How does a binder hold on to a stretch of protein that mixes exposed backbone, greasy side chains and positive charge? Backbone needs well-aligned hydrogen-bond partners, nonpolar groups need a close fit, and charges are costly to pull out of water. That is the problem posed by the N-terminal region of this target, a bacterial protein of the NAD-dependent epimerase/dehydratase family, and the binder is a nanobody. Every structure and effect described here comes from computation, not from measurement.

Target sequence: MSVRLAAIWGPLGRPDSPFVALPRLVHGAARGTVPDRPAYAEDGIDLCHVEDCARGIALVQTAERLAHRTYNVGGGRVVRDAEVADAIRAARPDAALPLLAGRTPGAPDADAHLDLGRITADTGYRPVHDIRPRIAAYLDWLDGHPR

Starting nanobody: QVQLVESGGGPVEAGGSLRLSCAASGRTDDILIMAWFRQAPGKEREFLSVLRWDDGSTSIADSVKGRFTMSRDPAKITVYLQMNGLKPEDTAVYYCAASNIEIMDGSGLGLTLSDWGQGTQVTVSS

Predicted complex (target, then binder):
């Protein structure tokens, strides 16, 4: 049994992630600082909140009948860094969110997300955590646990 | 479970080359990725390279980019690490690992690698 996961995120992830902009933007907003690495408004990735990832894995691991040997667990769409910034600003209106226009020069197109057809059909898995409420919770958590 | 057996290590002079092999057996149908790591005495295990099984594409750590190359033989369910321009700093035990879990941003390699080989010693003399 094999599982492909989209990009995992949550409050215990690395603040300075080299892979995704979300933690850099969230931690920058919580600290009142500008991250060293720039983020581009139109860059995007399939983001899967850690709680959705864990639940999807558990559903595959405990399923009595699976029609396939490989399943995807993901967030079901591409989330743009501009959407992340909007979610942060909704929770922290005065946050400095330094996004560059466009996409990272030379970056691959980030329009793809993992297909969830198999895991939904066989387990009923669907992502349930929207970025706006989960980013608000992340920021609230950091207020009590500065990193 | 997947069993992994590394081979091809040994002594080599600085500037030389070695090709390591890692043969997989057991429940190999579930392998999504295979990877190479190394561990020098007194140091943490260091990621070197990862290969996606379905298309053979690879990623190489910056520290060895240009010198090390990863490849596979799908018929033998085997991956290779070609090591060129070896330096004394490359002296380490080299480990093969496999996983049935893949994270599509590369960030979780250490967390997802559940099957490890016994390792093969590479010793580079000056």

Residues are numbered sequentially along each chain, not by an antibody scheme. At the start, the nanobody's CDR3 loop runs beside the target strand containing Val3 and Leu5 and reaches target Phe19. Binder Asp30 and Asp54 form salt bridges with target Arg69 and Arg4, respectively. Each trial makes replacements in the template, the best design so far, and is compared with it.

What happens when N100S and D105N are made together in CDR3? Binder Asn100 hydrogen-bonds to the backbone of target Met1, rests against Ser2 and pairs backbone to backbone with Val3, while binder Asp105 lies against target Ala7 and Phe19. The variant is a poorer predicted binder. It has no reliable pose, so its contacts are unknown. Serine may be too short to reach Met1, but the loss of charge at 105 could also be responsible.

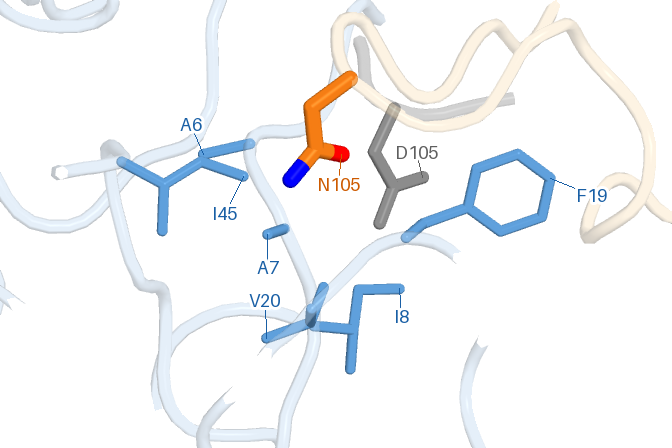
D105N near target Ala7, Ile8 and Phe19, with the old side chain gray, the new one orange and target residues blue. These views use one predicted model apiece and draw its polar contacts as dashes; some don't hold up in repeat predictions, and the text doesn't count them.

How does the loop respond to S107P? Binder Ser107, in CDR3, sits against target Phe19. Predicted affinity falls, and the nanobody cannot be placed with confidence. Proline removes both a hydroxyl and a backbone NH and restricts the chain, which may disturb the shape of this turn.

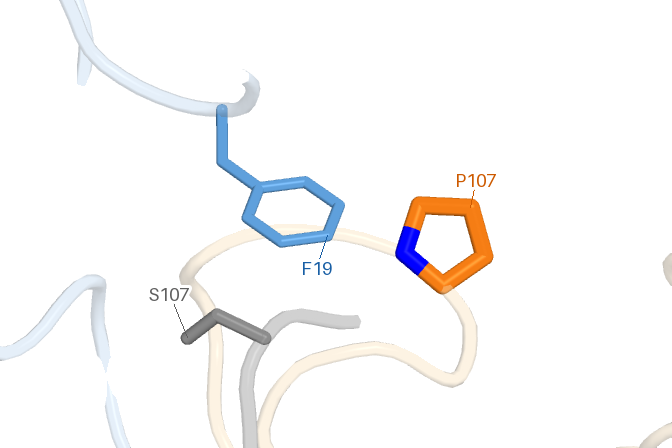
S107P overlaid on the template's pose, beside target Phe19.

What do two nonpolar replacements, N100F and E102I, do along the strand? Binder Asn100 holds the target's first three residues. Binder Glu102 makes backbone hydrogen bonds with target Val3 and Leu5 and a salt bridge with Arg4. The pair is computed to be unfavorable, and no dependable complex emerges. Neither new side chain can hydrogen-bond, and both add nonpolar bulk at a polar edge, but their effects cannot be separated.

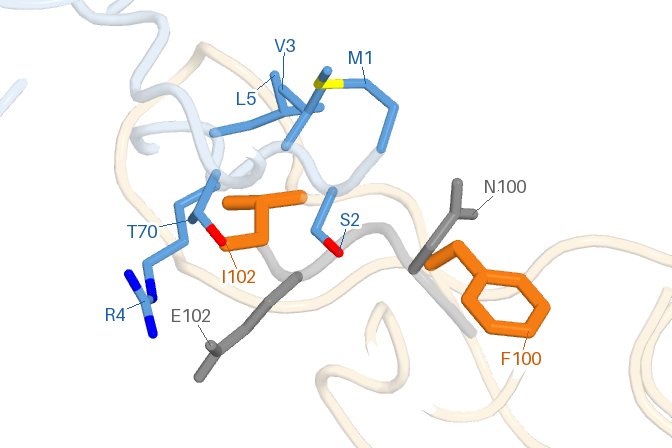
N100F and E102I overlaid on the template's pose, along target Met1 to Leu5.

What follows from I101P with G106N? In CDR3, Ile101 leans on target Leu5, and Gly106 only grazes target Phe19. These replacements are expected to hurt badly. The binding mode becomes uncertain. Proline fits poorly in a paired strand and could break its alignment, while asparagine may crowd a turn that glycine negotiates easily.

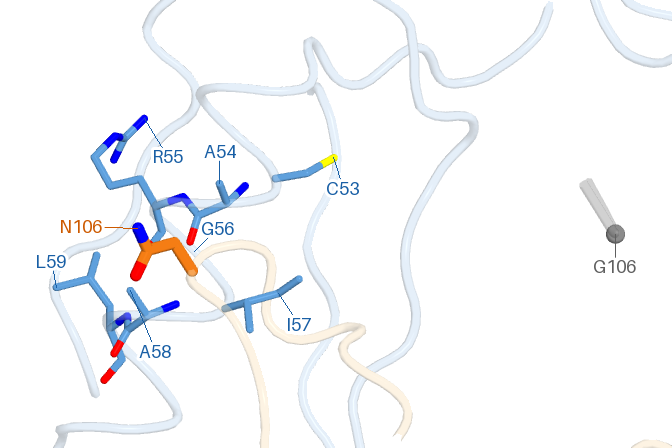
G106N overlaid on the template's pose, with target Ala54, Ile57 and Ala58 among the residues drawn.

Does G108F change anything? Binder Gly108 lies further along CDR3 and has no consistent contact with the target. The result is a better predicted binder, and it becomes the template. Phe108 shows no consistent contact in this trial either, so the contacts do not explain the gain. One possibility is that replacing glycine limits the loop's freedom.

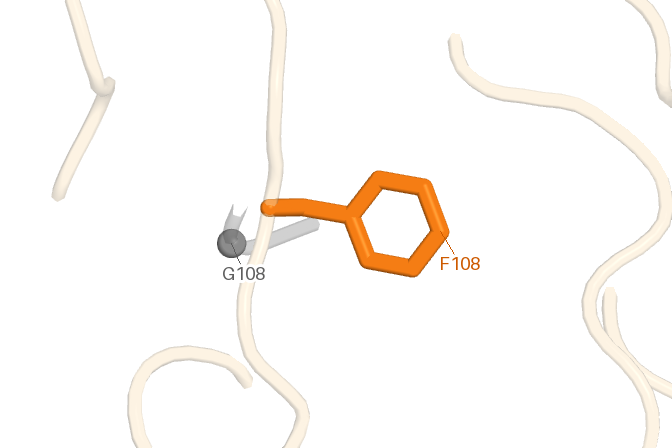
G108F, with no target residue near enough to be drawn.

How do D30N and M104F fare? Asp30, in CDR1, hydrogen-bonds to target Met1 and Ser2 and forms the salt bridge with Arg69. Met104, in CDR3, pairs its backbone with target Leu5 and touches Ala6, Asp46 and Leu114. Predicted affinity falls steeply, with no trustworthy pose to inspect. Asparagine cannot keep the salt bridge, and a rigid ring may not fit where flexible methionine does. Either could account for the drop.

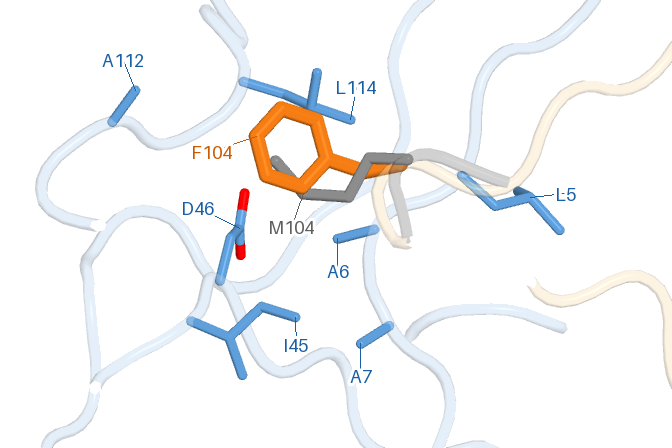
M104F among target Leu5, Ala6, Asp46 and Leu114.

What if the side chain at 107 is removed, with S107G? Binder Ser107 still touches target Phe19. This replacement is computed to be unfavorable, and the nanobody's position is left unresolved. Since both proline and glycine do worse, serine may offer a useful combination of a small polar side chain and moderate backbone freedom.

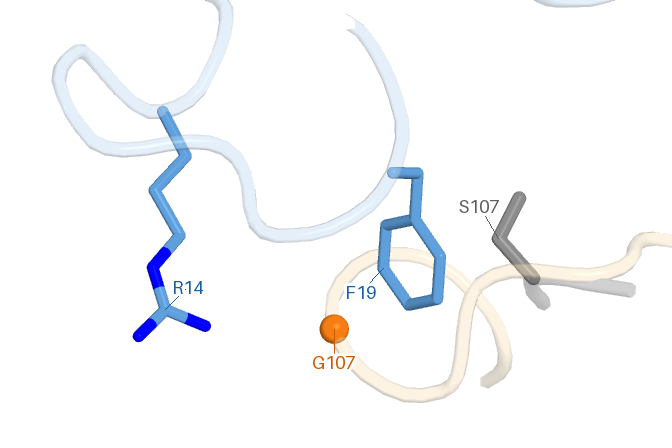
S107G overlaid on the template's pose, near target Arg14 and Phe19.

What is the effect of I103S? Binder Ile103, in CDR3, lies against target Leu5 and Ile8. The replacement is expected to hurt. Ser103 keeps the contact with Ile8 but loses Leu5. Binder Phe108 now meets target Ile8, and binder Ser107 leaves Phe19. A small polar side chain probably covers this greasy patch less well than isoleucine.

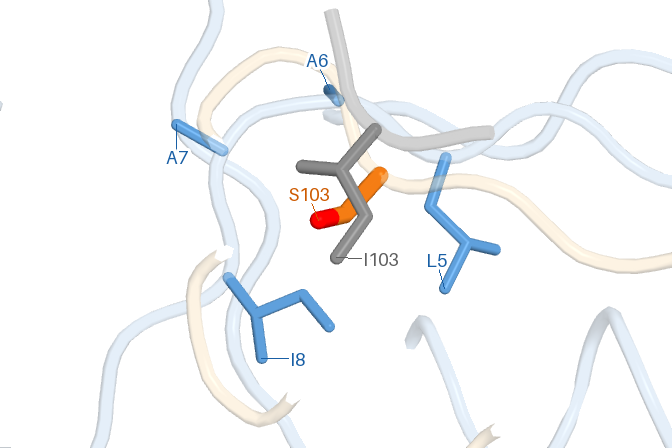
I103S beside target Leu5 to Ile8.

Where does combining D105S and L109I lead? Binder Asp105 rests on target Ala7 and Phe19, whereas Leu109, also in CDR3, makes no lasting contact. This is a much poorer predicted binder, with no settled pose. As in the first trial, position 105 loses its charge, but both trials carry a second replacement. Branching closer to the backbone at 109 might itself alter the loop.

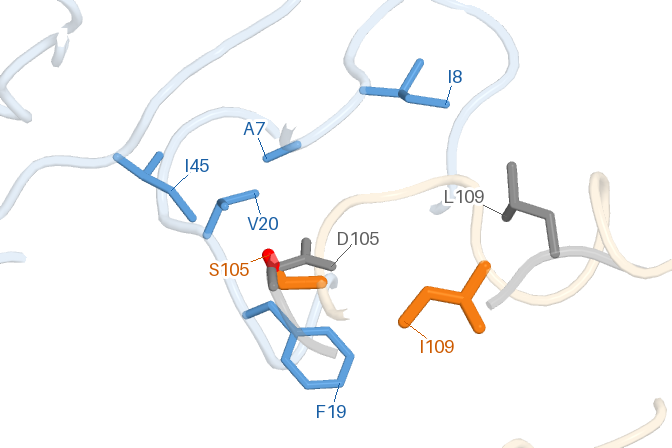
D105S and L109I, shown with target Ala7, Ile8 and Phe19.

What does lengthening that acid with D105E do? The template's Asp105 again lies against target Ala7 and Phe19. Predicted affinity is essentially unchanged, and the template stays. The nanobody shifts, and Glu105 hydrogen-bonds to the backbone of target Arg14. Binder Asp62 gains a salt bridge with Arg14, and binder Ile101 reaches target Val3 and Ile57. Meanwhile binder Leu32, Asn100 and Glu102 lose contacts with target Arg4, Ser2 and Leu5, respectively. The gains and losses appear to cancel.

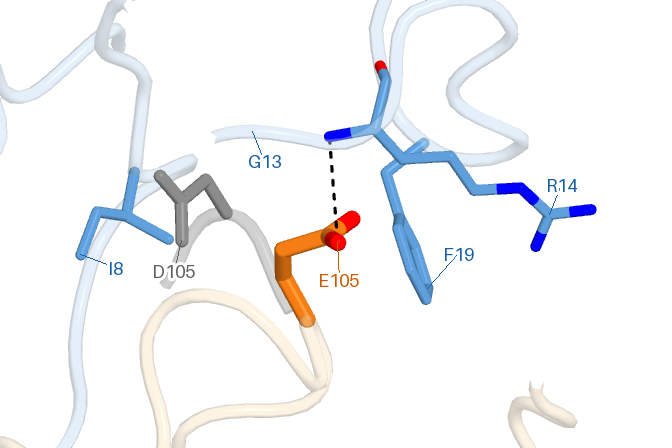
D105E near target Gly13, Arg14 and Phe19, with the old binder overlaid on the new pose.

How does the interface take I103L with S107R? Binder Ile103 covers target Leu5 and Ile8, and binder Ser107 meets target Phe19. The combination is computed to be strongly unfavorable and yields no credible placement. Leucine keeps the nonpolar character but changes the shape. Arginine brings bulk and positive charge to the neighborhood of target Arg14, which seems the larger disturbance, although this trial cannot show that.

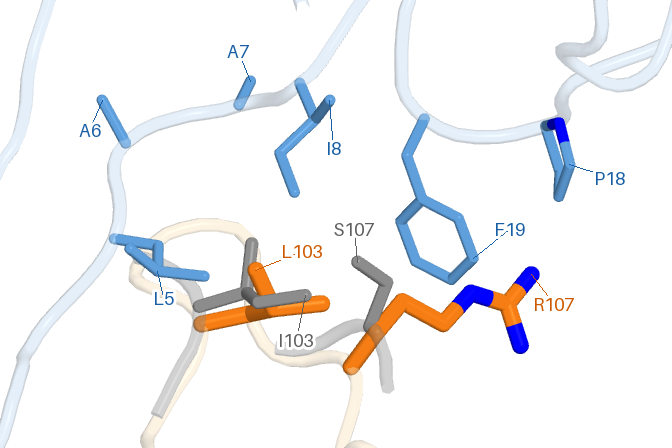
I103L and S107R, shown with target Leu5, Ile8, Pro18 and Phe19.

And what of R27N with S107I? Arg27, in CDR1, starts out near the like charge of target Arg69 but has no regular contact in the current template. Binder Ser107 touches target Phe19. Predicted affinity falls, and the arrangement of the complex is unclear. Any relief of charge repulsion is not enough, perhaps because branched isoleucine suits the turn at 107 poorly.

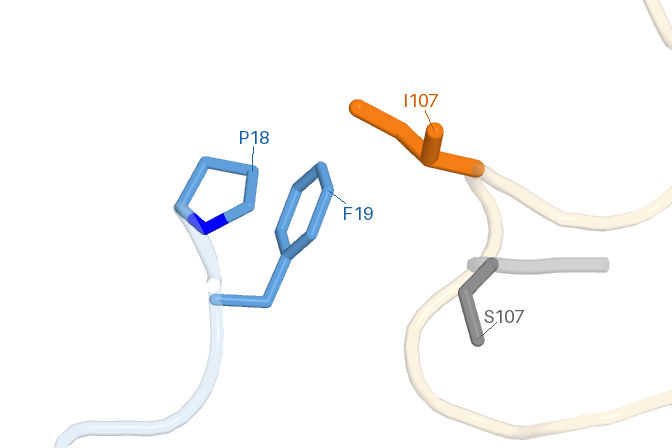
S107I beside target Pro18 and Phe19.

What comes of E102S? Binder Glu102 pairs with the backbone of target Val3 and Leu5 and forms a salt bridge with Arg4. The replacement is expected to help and is carried into the template. Ser102 gives up the salt bridge but still hydrogen-bonds to the backbone of Val3 and Leu5, and the nanobody moves. Binder Ser59, in CDR2, now hydrogen-bonds to target Arg14 and touches Phe19, and framework Asp62 forms a salt bridge with Arg14. Binder Met104 loses its hold on target Leu5, Ala6 and Asp46. The smaller side chain may let the nanobody settle into a position that engages the Arg14 loop.

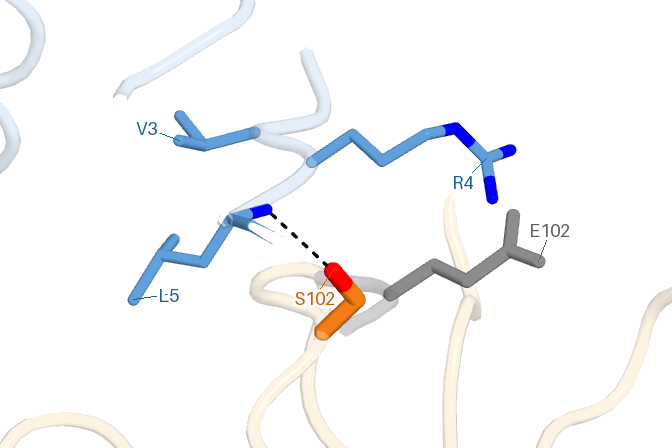
E102S alongside target Val3, Arg4 and Leu5.

What do F108Y and L111R bring? In the present template, binder Phe108 nestles among target Ile8, Trp9, Gly10, Leu12, Gly13 and Val50. Leu111, also in CDR3, only brushes target Ile8, Val50 and Ala54. Predicted affinity rises, and both replacements are kept. Tyr108 retains the ring contacts except with Trp9 and adds hydrogen bonds to the backbone of Gly10 and Gly13, while Arg111 has no stable contact. Binder Leu32 also reaches target Val3, and binder Asp105 reaches Gly13. Tyrosine's hydroxyl suits a pocket lined with exposed backbone and is a plausible cause, though it is not tested alone.

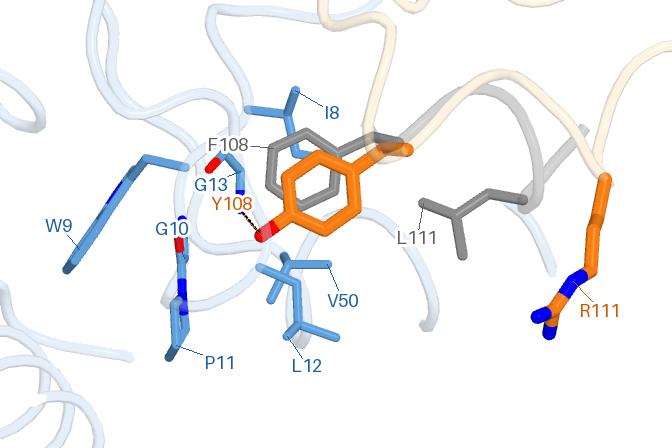
F108Y and L111R, shown with target Ile8 to Gly13 and Val50.

How does S57T with R111N compare? Ser57, in CDR2, makes only a glancing contact with target Phe19, and binder Arg111 holds nothing consistently. The pair is computed to be favorable and forms the new template. Thr57 sits against Phe19, presumably helped by its extra methyl group, and Asn111 remains without a firm contact. Better packing could explain the gain, as could removing a positive charge near an arginine-bearing site.

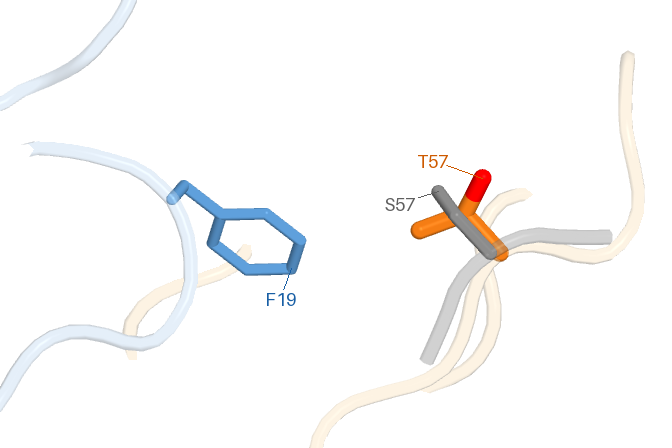
S57T next to target Phe19.

What happens with L32Y and N100L? Leu32, in CDR1, lies across target Ser2, Val3 and Arg4. Binder Asn100 still hydrogen-bonds to target Met1 and Val3 and touches Ser2. The variant is a far poorer predicted binder, and no convincing pose is found. Tyrosine may crowd the strand, and leucine cannot make asparagine's side-chain hydrogen bond. Every variant lacking Asn100 has done worse, though each carries another replacement too.

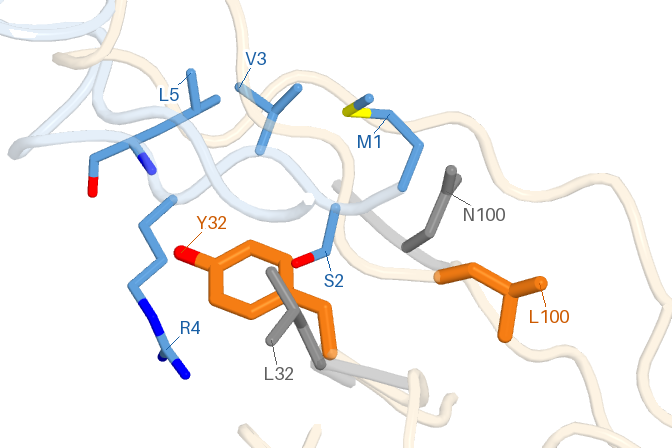
L32Y and N100L overlaid on the template's pose, along target Met1 to Leu5.

What does glutamate do when S102E puts it back? Binder Ser102 hydrogen-bonds to the backbone of target Val3 and Leu5. Predicted affinity falls sharply. Glu102 keeps the Val3 pairing but loses the bond to Leu5, and it presses against Arg4 without forming a salt bridge. Binder Asp54 loses its own salt bridge with Arg4, and binder Leu32 comes away from Val3 and Arg4. Contacts regained by binder Asp30, Ile103 and Asp105 do not compensate. The long side chain probably gets in the way around Arg4, in keeping with the earlier gain from shortening it.

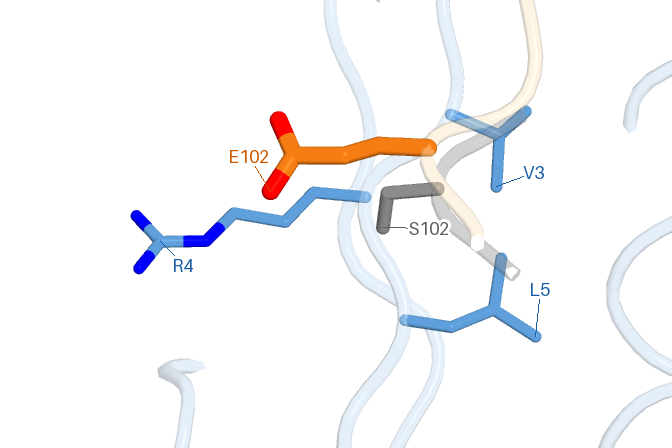
S102E alongside target Val3, Arg4 and Leu5.

What results from S107L with Y108V? Binder Ser107 now touches target Gly13, and binder Tyr108 fills the pocket by target Ile8, Leu12 and Val50, hydrogen-bonding to Gly10 and Gly13. Together the replacements are expected to hurt severely. Leu107 meets target Phe19, but Val108 has no persistent contact, and the nanobody shifts. Binder Asp30, Ser102 and Met104 regain backbone bonds along the target strand, while binder Thr57 and Ser59 lose Phe19 and Ser59 also loses Arg14. Valine is probably too short for the pocket, although leucine at 107 may share the blame.

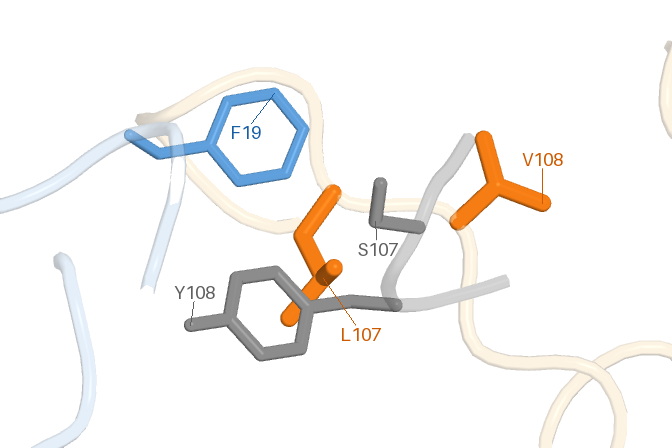
S107L and Y108V with target Phe19, the old binder overlaid on the new pose.

The best design overall is the template formed by S57T and R111N. It differs from the start by S57T, E102S, G108Y and L111N, and it is a far better predicted binder, with a confidently modelled interface.

Final nanobody: QVQLVESGGGPVEAGGSLRLSCAASGRTDDILIMAWFRQAPGKEREFLSVLRWDDGTTSIADSVKGRFTMSRDPAKITVYLQMNGLKPEDTAVYYCAASNISIMDGSYLGNTLSDWGQGTQVTVSS

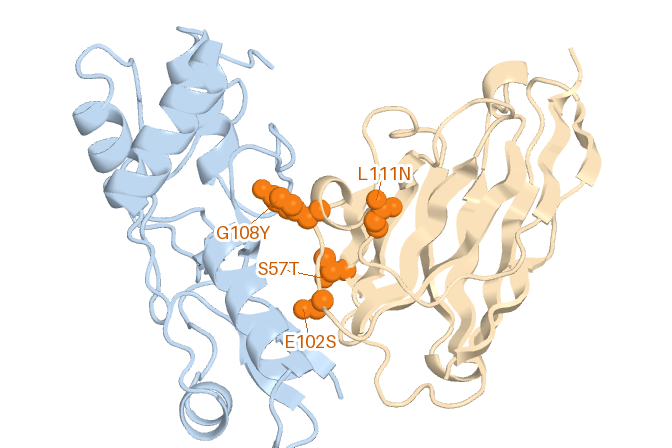
The final complex, with the target pale blue, the binder pale orange and side chains that differ from the start as orange spheres.

So what does this target want from a binder? The predictions favor a CDR3 that pairs with the target's N-terminal strand, with Asn100 bonding to the backbone near the chain's start, nonpolar Ile101 and Ile103 covering target Leu5, and a small serine at 102 in place of glutamate. They favor an aromatic residue at binder position 108, with tyrosine both filling the pocket near target Ile8 and Val50 and bonding to its glycines. Around this core, binder Thr57, Ser59 and Met104 cover target Phe19, and binder Asp30, Asp54 and Asp62 meet target Arg69, Arg4 and Arg14, respectively. Either acid serves at 105, and serine is the best residue tried at 107.

The predictions argue against proline or glycine at 107, serine at 103 and a return to glutamate at 102. With less certainty, because these replacements come in pairs, they also discourage proline in the paired strand, extra bulk at 32, 104 or 107, replacing Asn100, neutralizing Asp30 or Asp105, and giving up the ring at 108.